# Side-chain requirements at a binder interface on THEM4

The target was the acyl-coenzyme A thioesterase THEM4 from unclassified Candidatus Cloacimonadota, or possibly one domain of it.

Target sequence: MEELRFDTCFACGKHNEHGLKLKFSYYEGKAVAEFASPACYEGYPGVIHGGIISTLMDEAMAKAILMSGNSAVTAQLTSHFRKPLRTGIKVLVSGWITEAKSRTIKAAAQIADATGTIIATAEAVFIISGG

Starting minibinder, 75 residues: GRSRNRRFLVEVIFYIRLPNPDGDPEDVEATFEQEAESEDDAREVVAFLKAFFTASYLARGVEILEIEAEIEDIG

The two are predicted to dock like this:
């Protein structure tokens, strides 16, 4: 059996964060960041790739977990898309813990536009890996 | 016009092994699900999720044993 090997991007991996330049703040139990996508994340002209949307929400939940004092990895992620997210539109990405146990943490996330309209939501289970 | 239907369910499953400094490693089936508007979109999502979470797990010292993906037409 052949193990997975790093692709060409791994040569930059220790200094490279996939280009998602989110600055999270922690507010009322939530990790919150503003995001406006550059065109390079489009799946279709003017519309953000669905995989990017899922990873924005995963990052928000992971940040909320990190700010609670835990190191954890994603073990389940389910994403729900309500509206297309267009490039250049500023949105608010939020993540928060919904349940914490000794080995697992459940979290939720959302993306909302400036009017408060929900663009996407997610639920996840994380497994504590270094606490 | 807005798309009001998603027609495909994407599921990517990572079989991972978590290190355990106090005991035996733990094997976990990590599942990633989302919908896609077409089969082509679903394939792009599969490729993206595989690449992103592979990098994420490796950066955290998590061993990846196997990756599977399914695309289901859900009407």
């Amino acid at each position: 059996m052949e193990e997975l090997r790093f692709d060409t991007c791994f040569a930059c991996g220790k200094h490279n964060e996939h280009g998602l330049k989110l600055k999270f703040s922690y507010y009322e139990g939530k990790a919150v960041a503003e995001f406006a996508s550059p065109a390079c994340y489009e799946g279709y002209p003017g519309v953000i790739h669905g995989g990017i949307i899922s990873t924005l929400m995963d990052e928000a939940m992971a940040k909320a977990i990190l700010m609670s004092g835990n190191s954890a990895v994603t073990a389940q992620l389910t994403s729900h898309f309500r509206k297309p997210l267009r490039t250049g539109i500023k949105v608010l990405v939020s993540g928060w813990i919904t349940e914490a146990k000794s080995r697992t943490i459940k979290a939720a996330a959302q993306i909302a536009d400036a009017t408060g309209t929900i663009i996407a939501t997610a639920e996840a289970v994380f497994i504590i890996s270094g606490g | 016009g807005r798309s009001r239907n998603r027609r495909f369910l994407v599921e990517v499953i990572f079989y991972i092994r978590l290190p355990n400094p106090d005991g035996d490693p733990e094997d976990v089936e990590a599942t990633f699900e989302q919908e896609a508007e077409s089969e082509d979109d679903a394939r792009e999502v599969v490729a993206f999720l595989k690449a992103f979470f592979t990098a994420s797990y490796l950066a955290r010292g998590v061993e990846i044993l196997e990756i599977e993906a399914e695309i289901e037409d859900i009407g």

The site combined an exposed target strand, running from Ala72 to Phe81, with a helix bearing Gly51, Ser54, Thr55 and Asp58. The binder's second strand paired with the target strand through the backbones of binder Thr31 and Glu33, while its helix lay across the adjoining surface.

All structures and binding effects described here come from prediction, and none was measured. Each candidate was made from, and compared with, the best design up to that point, called the baseline.

## The paired strand and the adjoining helix

The first swap, A30D, was predicted to destabilize the complex severely. Binder Ala30 had rested against target Ala75, beside the strand pairing, and with aspartate there no reliable binding arrangement emerged. A charged group probably suited this close, nonpolar contact poorly.

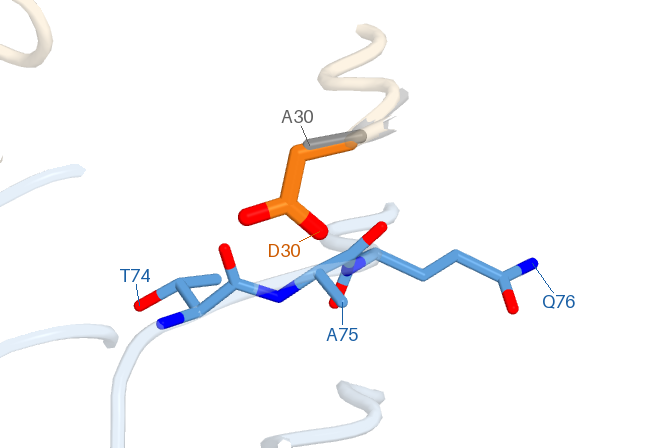
A30D is laid onto the earlier design's pose near target Thr74, Ala75 and Gln76, with the old side chain gray, the new one orange and target residues blue. The close-ups each come from a single predicted structure, whose polar contacts are dashed; some don't hold up in repeat predictions, and the text doesn't count them.

For A30L with F52L, the predicted effect was strongly negative. Binder Ala30 and Phe52 had met target Ala75 and Thr55, respectively, but this candidate could not be placed with confidence either. Since both replacements at position 30 were larger than alanine, crowding was a plausible shared cause, although F52L may have contributed.

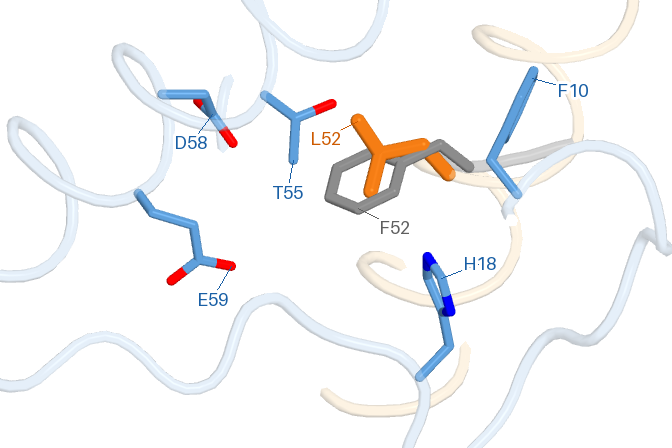
F52L is shown with target Phe10, His18, Thr55, Asp58 and Glu59.

L18M and Q34I together were predicted to destabilize the complex. Binder Met18 kept leucine's contact with target Ile127 and also reached Val73 and Ser129. Binder Ile34 still lay against target Ser54 and Phe81, but could not make glutamine's hydrogen bond to the serine. That loss may have outweighed the added packing, though the swaps were not separated.

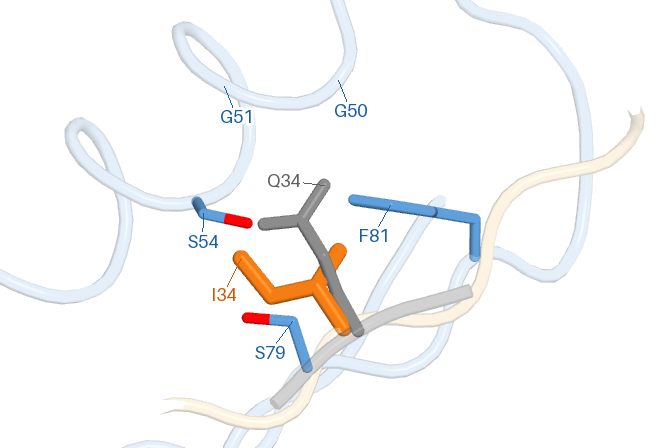
Q34I is shown with target Gly50, Gly51, Ser54, Ser79 and Phe81.

The pairing of R4Y with F52Y had a positive predicted effect. Binder Tyr52 retained the contact with target Thr55 and extended to Asp58 and Glu59, hydrogen bonding with both. Its hydroxyl offered the likeliest explanation, giving the ring a polar tip suited to acidic neighbours. Position 4 had no consistent target contact before or after, but the pose shifted and binder Arg6 gained a hydrogen bond to the backbone of target Phe81, so the credit remained uncertain. Both swaps entered the baseline.

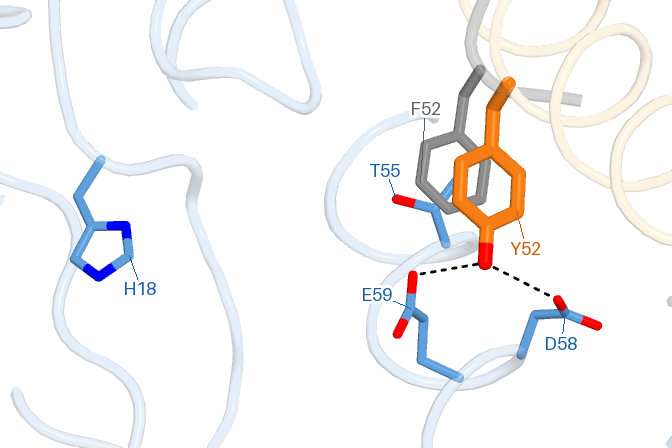
F52Y is shown with target His18, Thr55, Asp58 and Glu59.

F32M left predicted stability essentially unchanged and was not adopted. Binder Phe32 had covered target Thr74 and Leu77, whereas methionine kept only Leu77, and the Arg6 hydrogen bond disappeared. A flexible hydrophobic side chain apparently sufficed here.

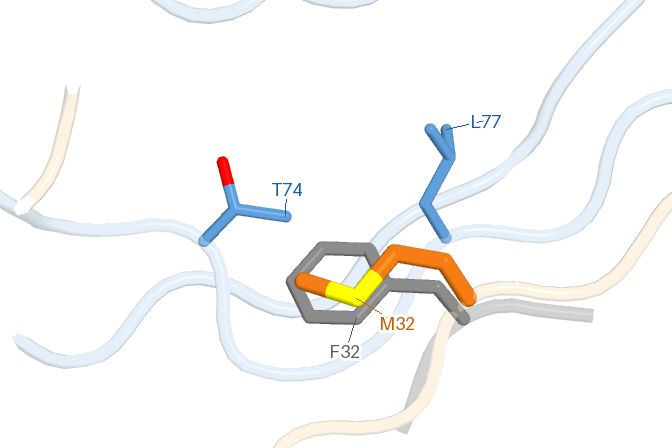
F32M is shown with target Thr74 and Leu77.

Combining A51D with Y52L was predicted to destabilize the complex greatly. Binder Leu52 held on to target Thr55 but gave up the hydrogen bonds to Asp58 and Glu59, and binder Phe48 lost its own contact with Thr55. Binder Asp51 met target Leu4, a poor partner for a charge, where alanine had made no lasting contact. The result agreed with a role for the tyrosine hydroxyl without isolating it.

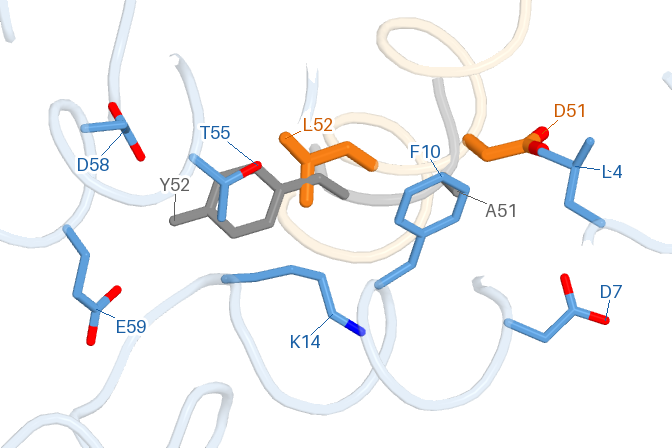
Y52L and A51D are shown with target Leu4, Asp7, Phe10, Lys14, Thr55, Asp58 and Glu59.

With F53Y and Y57A, the predicted effect was large and negative. Binder Tyr57 had lain against target Val73 and hydrogen bonded to the Thr74 backbone, and alanine did neither. Binder Tyr53 made its own bond to that backbone, but lost the contacts Phe53 had with target Asp58 and Leu77. The new bond evidently did not make up for the reduced aromatic packing.

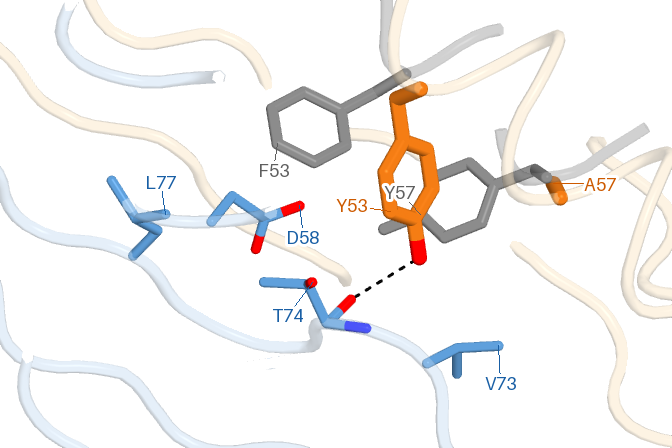
F53Y and Y57A are shown with target Asp58, Val73, Thr74 and Leu77.

The candidate carrying E33Q and T54F was predicted to destabilize the complex. Binder Gln33 preserved the backbone pairing with target Leu77 and Ser79 and added a contact with Thr78, while binder position 54 stayed clear of the target. These contacts did not explain the decline.

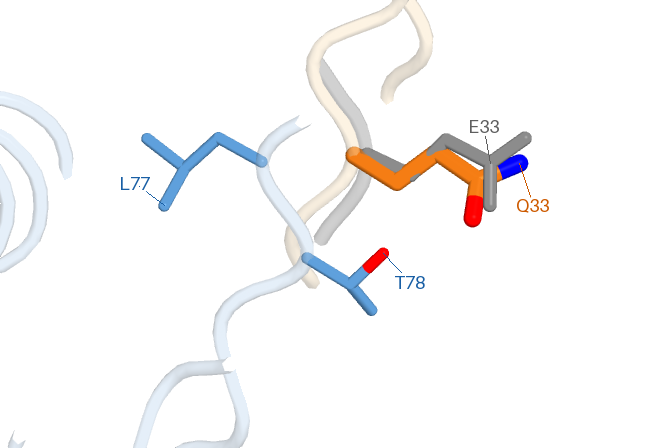
E33Q is shown with target Leu77 and Thr78.

## The interface near target His49 and Phe81

R2H with E44R was neutral in the prediction, and the baseline stood. Binder Arg44 exchanged glutamate's contact with target His49 for a hydrogen bond to the Gly43 backbone, and binder position 2 remained unengaged. Elsewhere, binder Ser38 gained a hydrogen bond to target Tyr44 while Arg6 lost its bond, so the changes may have balanced.

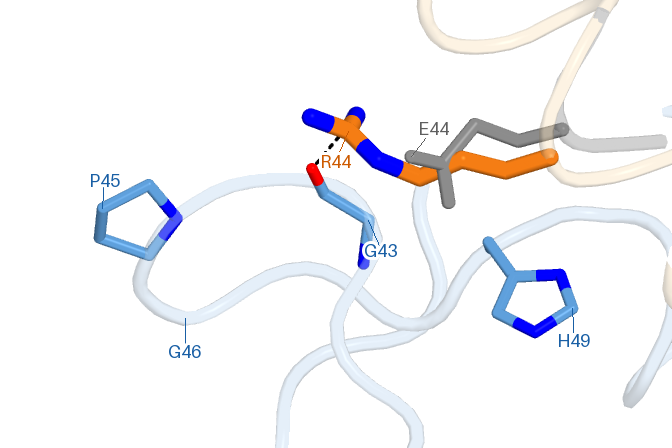
E44R is shown with target Gly43, Pro45, Gly46 and His49.

Q34H and A51K were jointly predicted to destabilize the complex markedly. In the baseline, binder Gln34 hydrogen bonded to both target Ser54 and the Gly50 backbone. Histidine kept the Ser54 bond and the Phe81 contact but lost Gly50, perhaps because its rigid ring could not match the reach of the amide. Binder Lys51 only grazed target Asp7 and Cys12. Either swap could have been responsible, and both candidates with a charge at position 51 had now fared poorly.

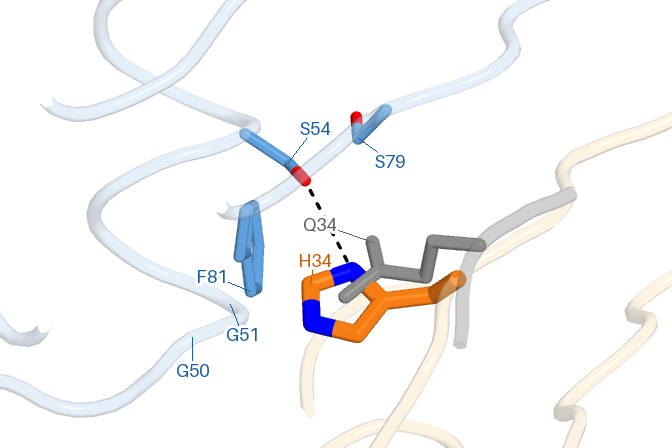
Q34H is shown with target Gly50, Gly51, Ser54, Ser79 and Phe81.

When E44R was tried alongside S3H, predicted stability hardly moved, and neither swap was kept. Binder Arg44 again bonded to the target Gly43 backbone, this time retaining His49, while binder His3 brushed target Pro84. Position 44 thus appeared to accept either charge.

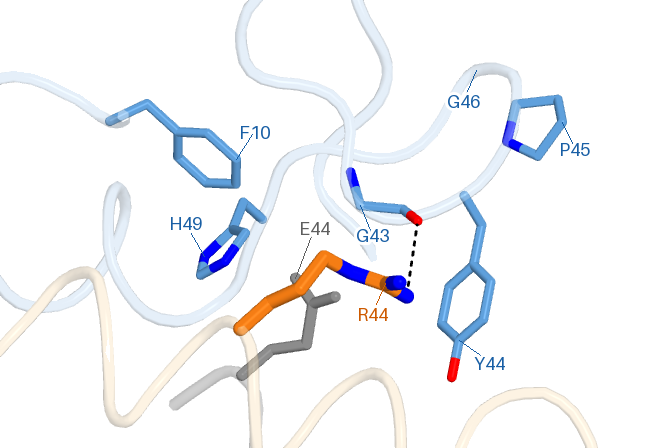
E44R is shown with target Phe10, Gly43, Tyr44, Pro45, Gly46 and His49.

The single swap E35V had a negative predicted effect. Both glutamate and valine at this binder position made only glancing contact with target Phe81. Binder Arg6 lost its hold on Phe81, while binder Asp41 gained a hydrogen bond to target Tyr44. The Arg6 bond had also vanished in neutral candidates, so the contacts left the cause unclear.

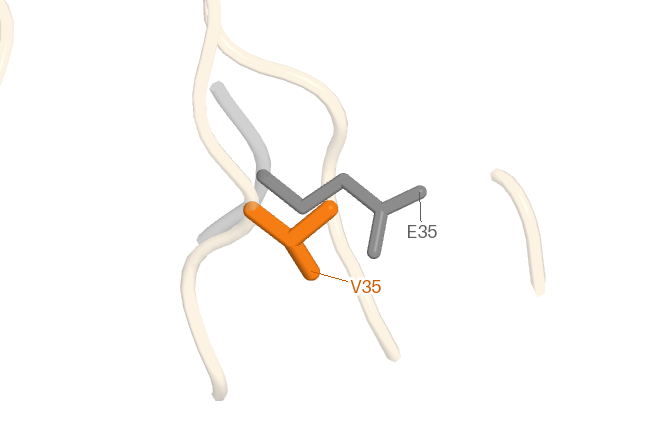
E35V is shown with no target residue near enough to be drawn.

R6K with E35K made no appreciable difference to predicted stability and was set aside. Binder Lys6 stayed against target Phe81 without arginine's hydrogen bond to its backbone, and binder Lys35 remained at the fringe of the same residue. Since lysine was tolerated where valine was not, position 35 may have favored a long, polar side chain of either charge.

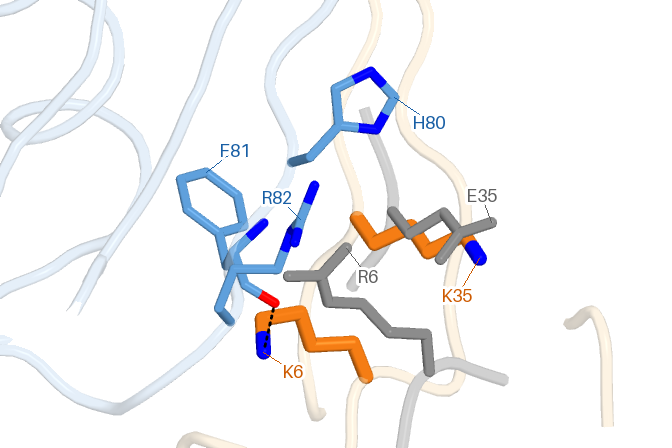
R6K and E35K are shown with target His80, Phe81 and Arg82.

## The binder helix, first strand and amino terminus

For V45Q with Y57G, the prediction was a strong destabilization. Binder Gln45 settled against target His49, where valine had only skimmed His49, Gly50 and Gly51. Binder Gly57 lost tyrosine's contacts with target Val73 and Thr74, and glycine also tends to weaken helices. The pose shifted, and binder Gln34 lost its bond to target Gly50. Both candidates lacking Tyr57 had fared badly, suggesting that it mattered, although each carried a second swap.

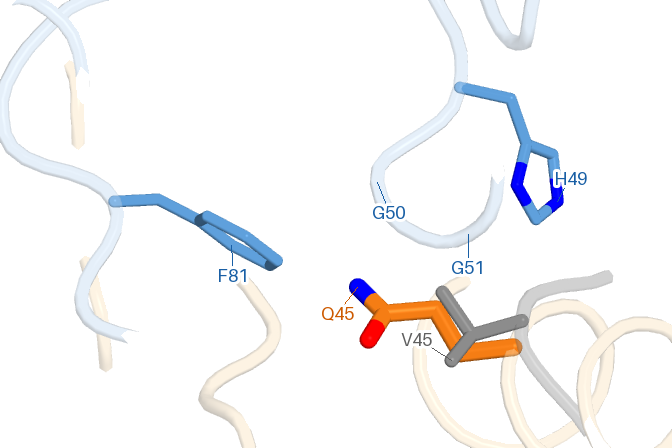
V45Q is shown with target His49, Gly50, Gly51 and Phe81.

L18I was predicted to be about as stable as the baseline, which was retained. Binder Ile18 added target Val73 and Ser129 to the existing Ile127 contact, while binder Arg6 disengaged from target Phe81. As with methionine earlier, wider contact here brought no evident gain.

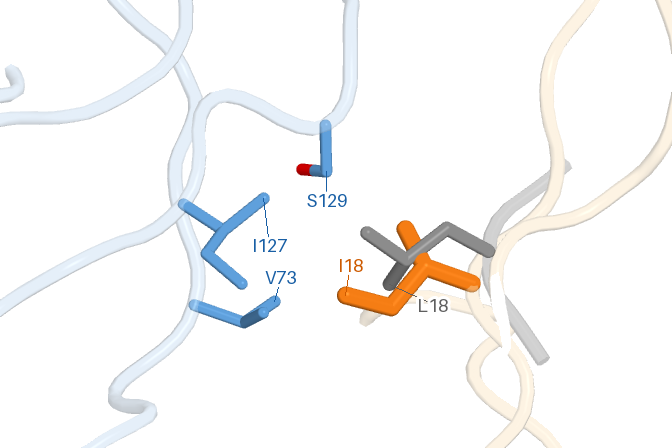
L18I is shown with target Val73, Ile127 and Ser129.

V45S and F48A together were predicted to stabilize the complex. Binder Ser45 replaced valine's marginal contacts with a hydrogen bond to the backbone of target Gly51. Binder Ala48 kept only Gly51, giving up phenylalanine's contacts with target Phe10, Ile52 and Thr55. Binder Asp41 gained a bond to the target Gly50 backbone as Gln34 lost one, and Arg6 released Phe81. Smaller side chains may have let the binder helix fit more closely against the exposed backbone of these glycines. Neither swap was tested alone, and both joined the baseline.

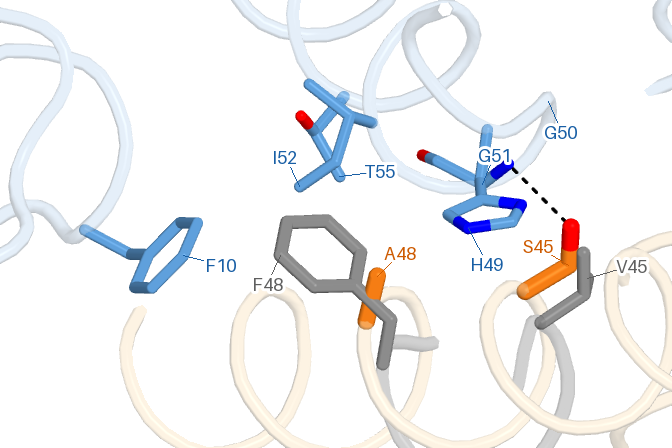
F48A and V45S are shown with target Phe10, His49, Gly50, Gly51, Ile52 and Thr55.

For L49W, the predicted effect was negative. Binder Leu49 had lightly touched target Gly51 and Ser54, and tryptophan pressed more fully against both. The bulky ring may have crowded this region, although no lost contact confirmed that reading.

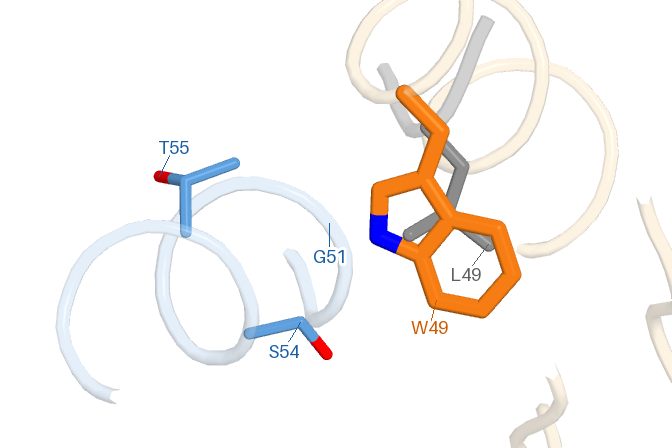
L49W is shown with target Gly51, Ser54 and Thr55.

S3E was predicted to stabilize the complex. Binder Ser3 had no persistent partner, whereas glutamate formed a salt bridge with target Lys83. Its neighbours engaged too: binder Gly1 hydrogen bonded to Lys83, Arg2 met target Pro84, and Tyr4 paired its backbone with that of target Arg82. Complementary charge probably secured the binder's amino-terminal loop, which histidine at this position had not done. The swap was carried forward.

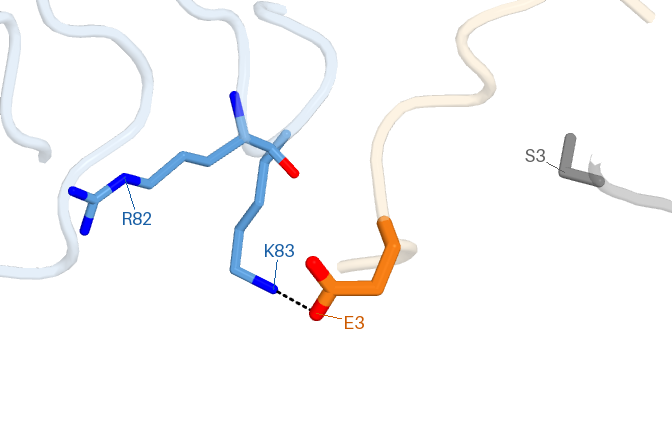
S3E is shown with target Arg82 and Lys83, with the old binder laid onto the new pose.

## The assembled interface

The best design carried S3E, R4Y, V45S, F48A and F52Y. Its predicted binding was far better than that of the starting design, and its interface was modelled with confidence.

Final sequence: GREYNRRFLVEVIFYIRLPNPDGDPEDVEATFEQEAESEDDARESVAALKAYFTASYLARGVEILEIEAEIEDIG

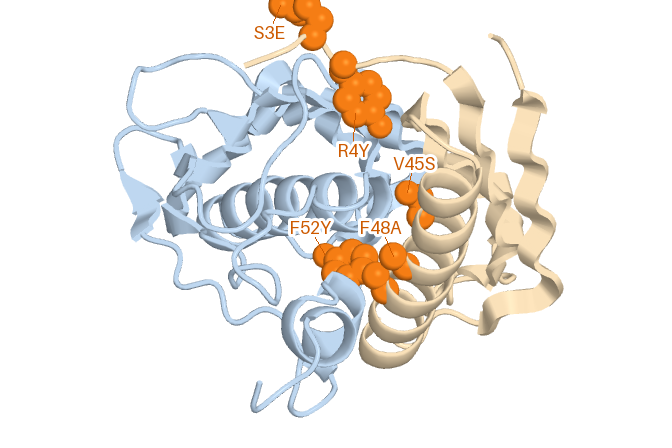
The whole final complex is shown with the target pale blue, the binder pale orange and the side chains that differ from the start as orange spheres.

The predictions favored a binder that paired its backbone, through positions 31 and 33, with target Ala75, Leu77 and Ser79. Around that pairing, they supported a small Ala30, a hydrophobic residue at position 32 and Gln34 toward target Ser54. On the binder helix, they favored Tyr52 toward target Asp58 and Glu59, Phe53 against Leu77, Tyr57 against Val73 and Thr74, and the small Ser45 and Ala48 together over Gly50 and Gly51. An acidic residue at binder position 3 suited target Lys83, while positions 6, 18 and 44 tolerated some variation.

The clearest swaps to avoid, by prediction, were aspartate at binder position 30, valine at 35 and tryptophan at 49. Paired swaps also cautioned, less conclusively, against bulk at position 30, a charge at 51, and the loss of Gln34, Tyr52 or Tyr57.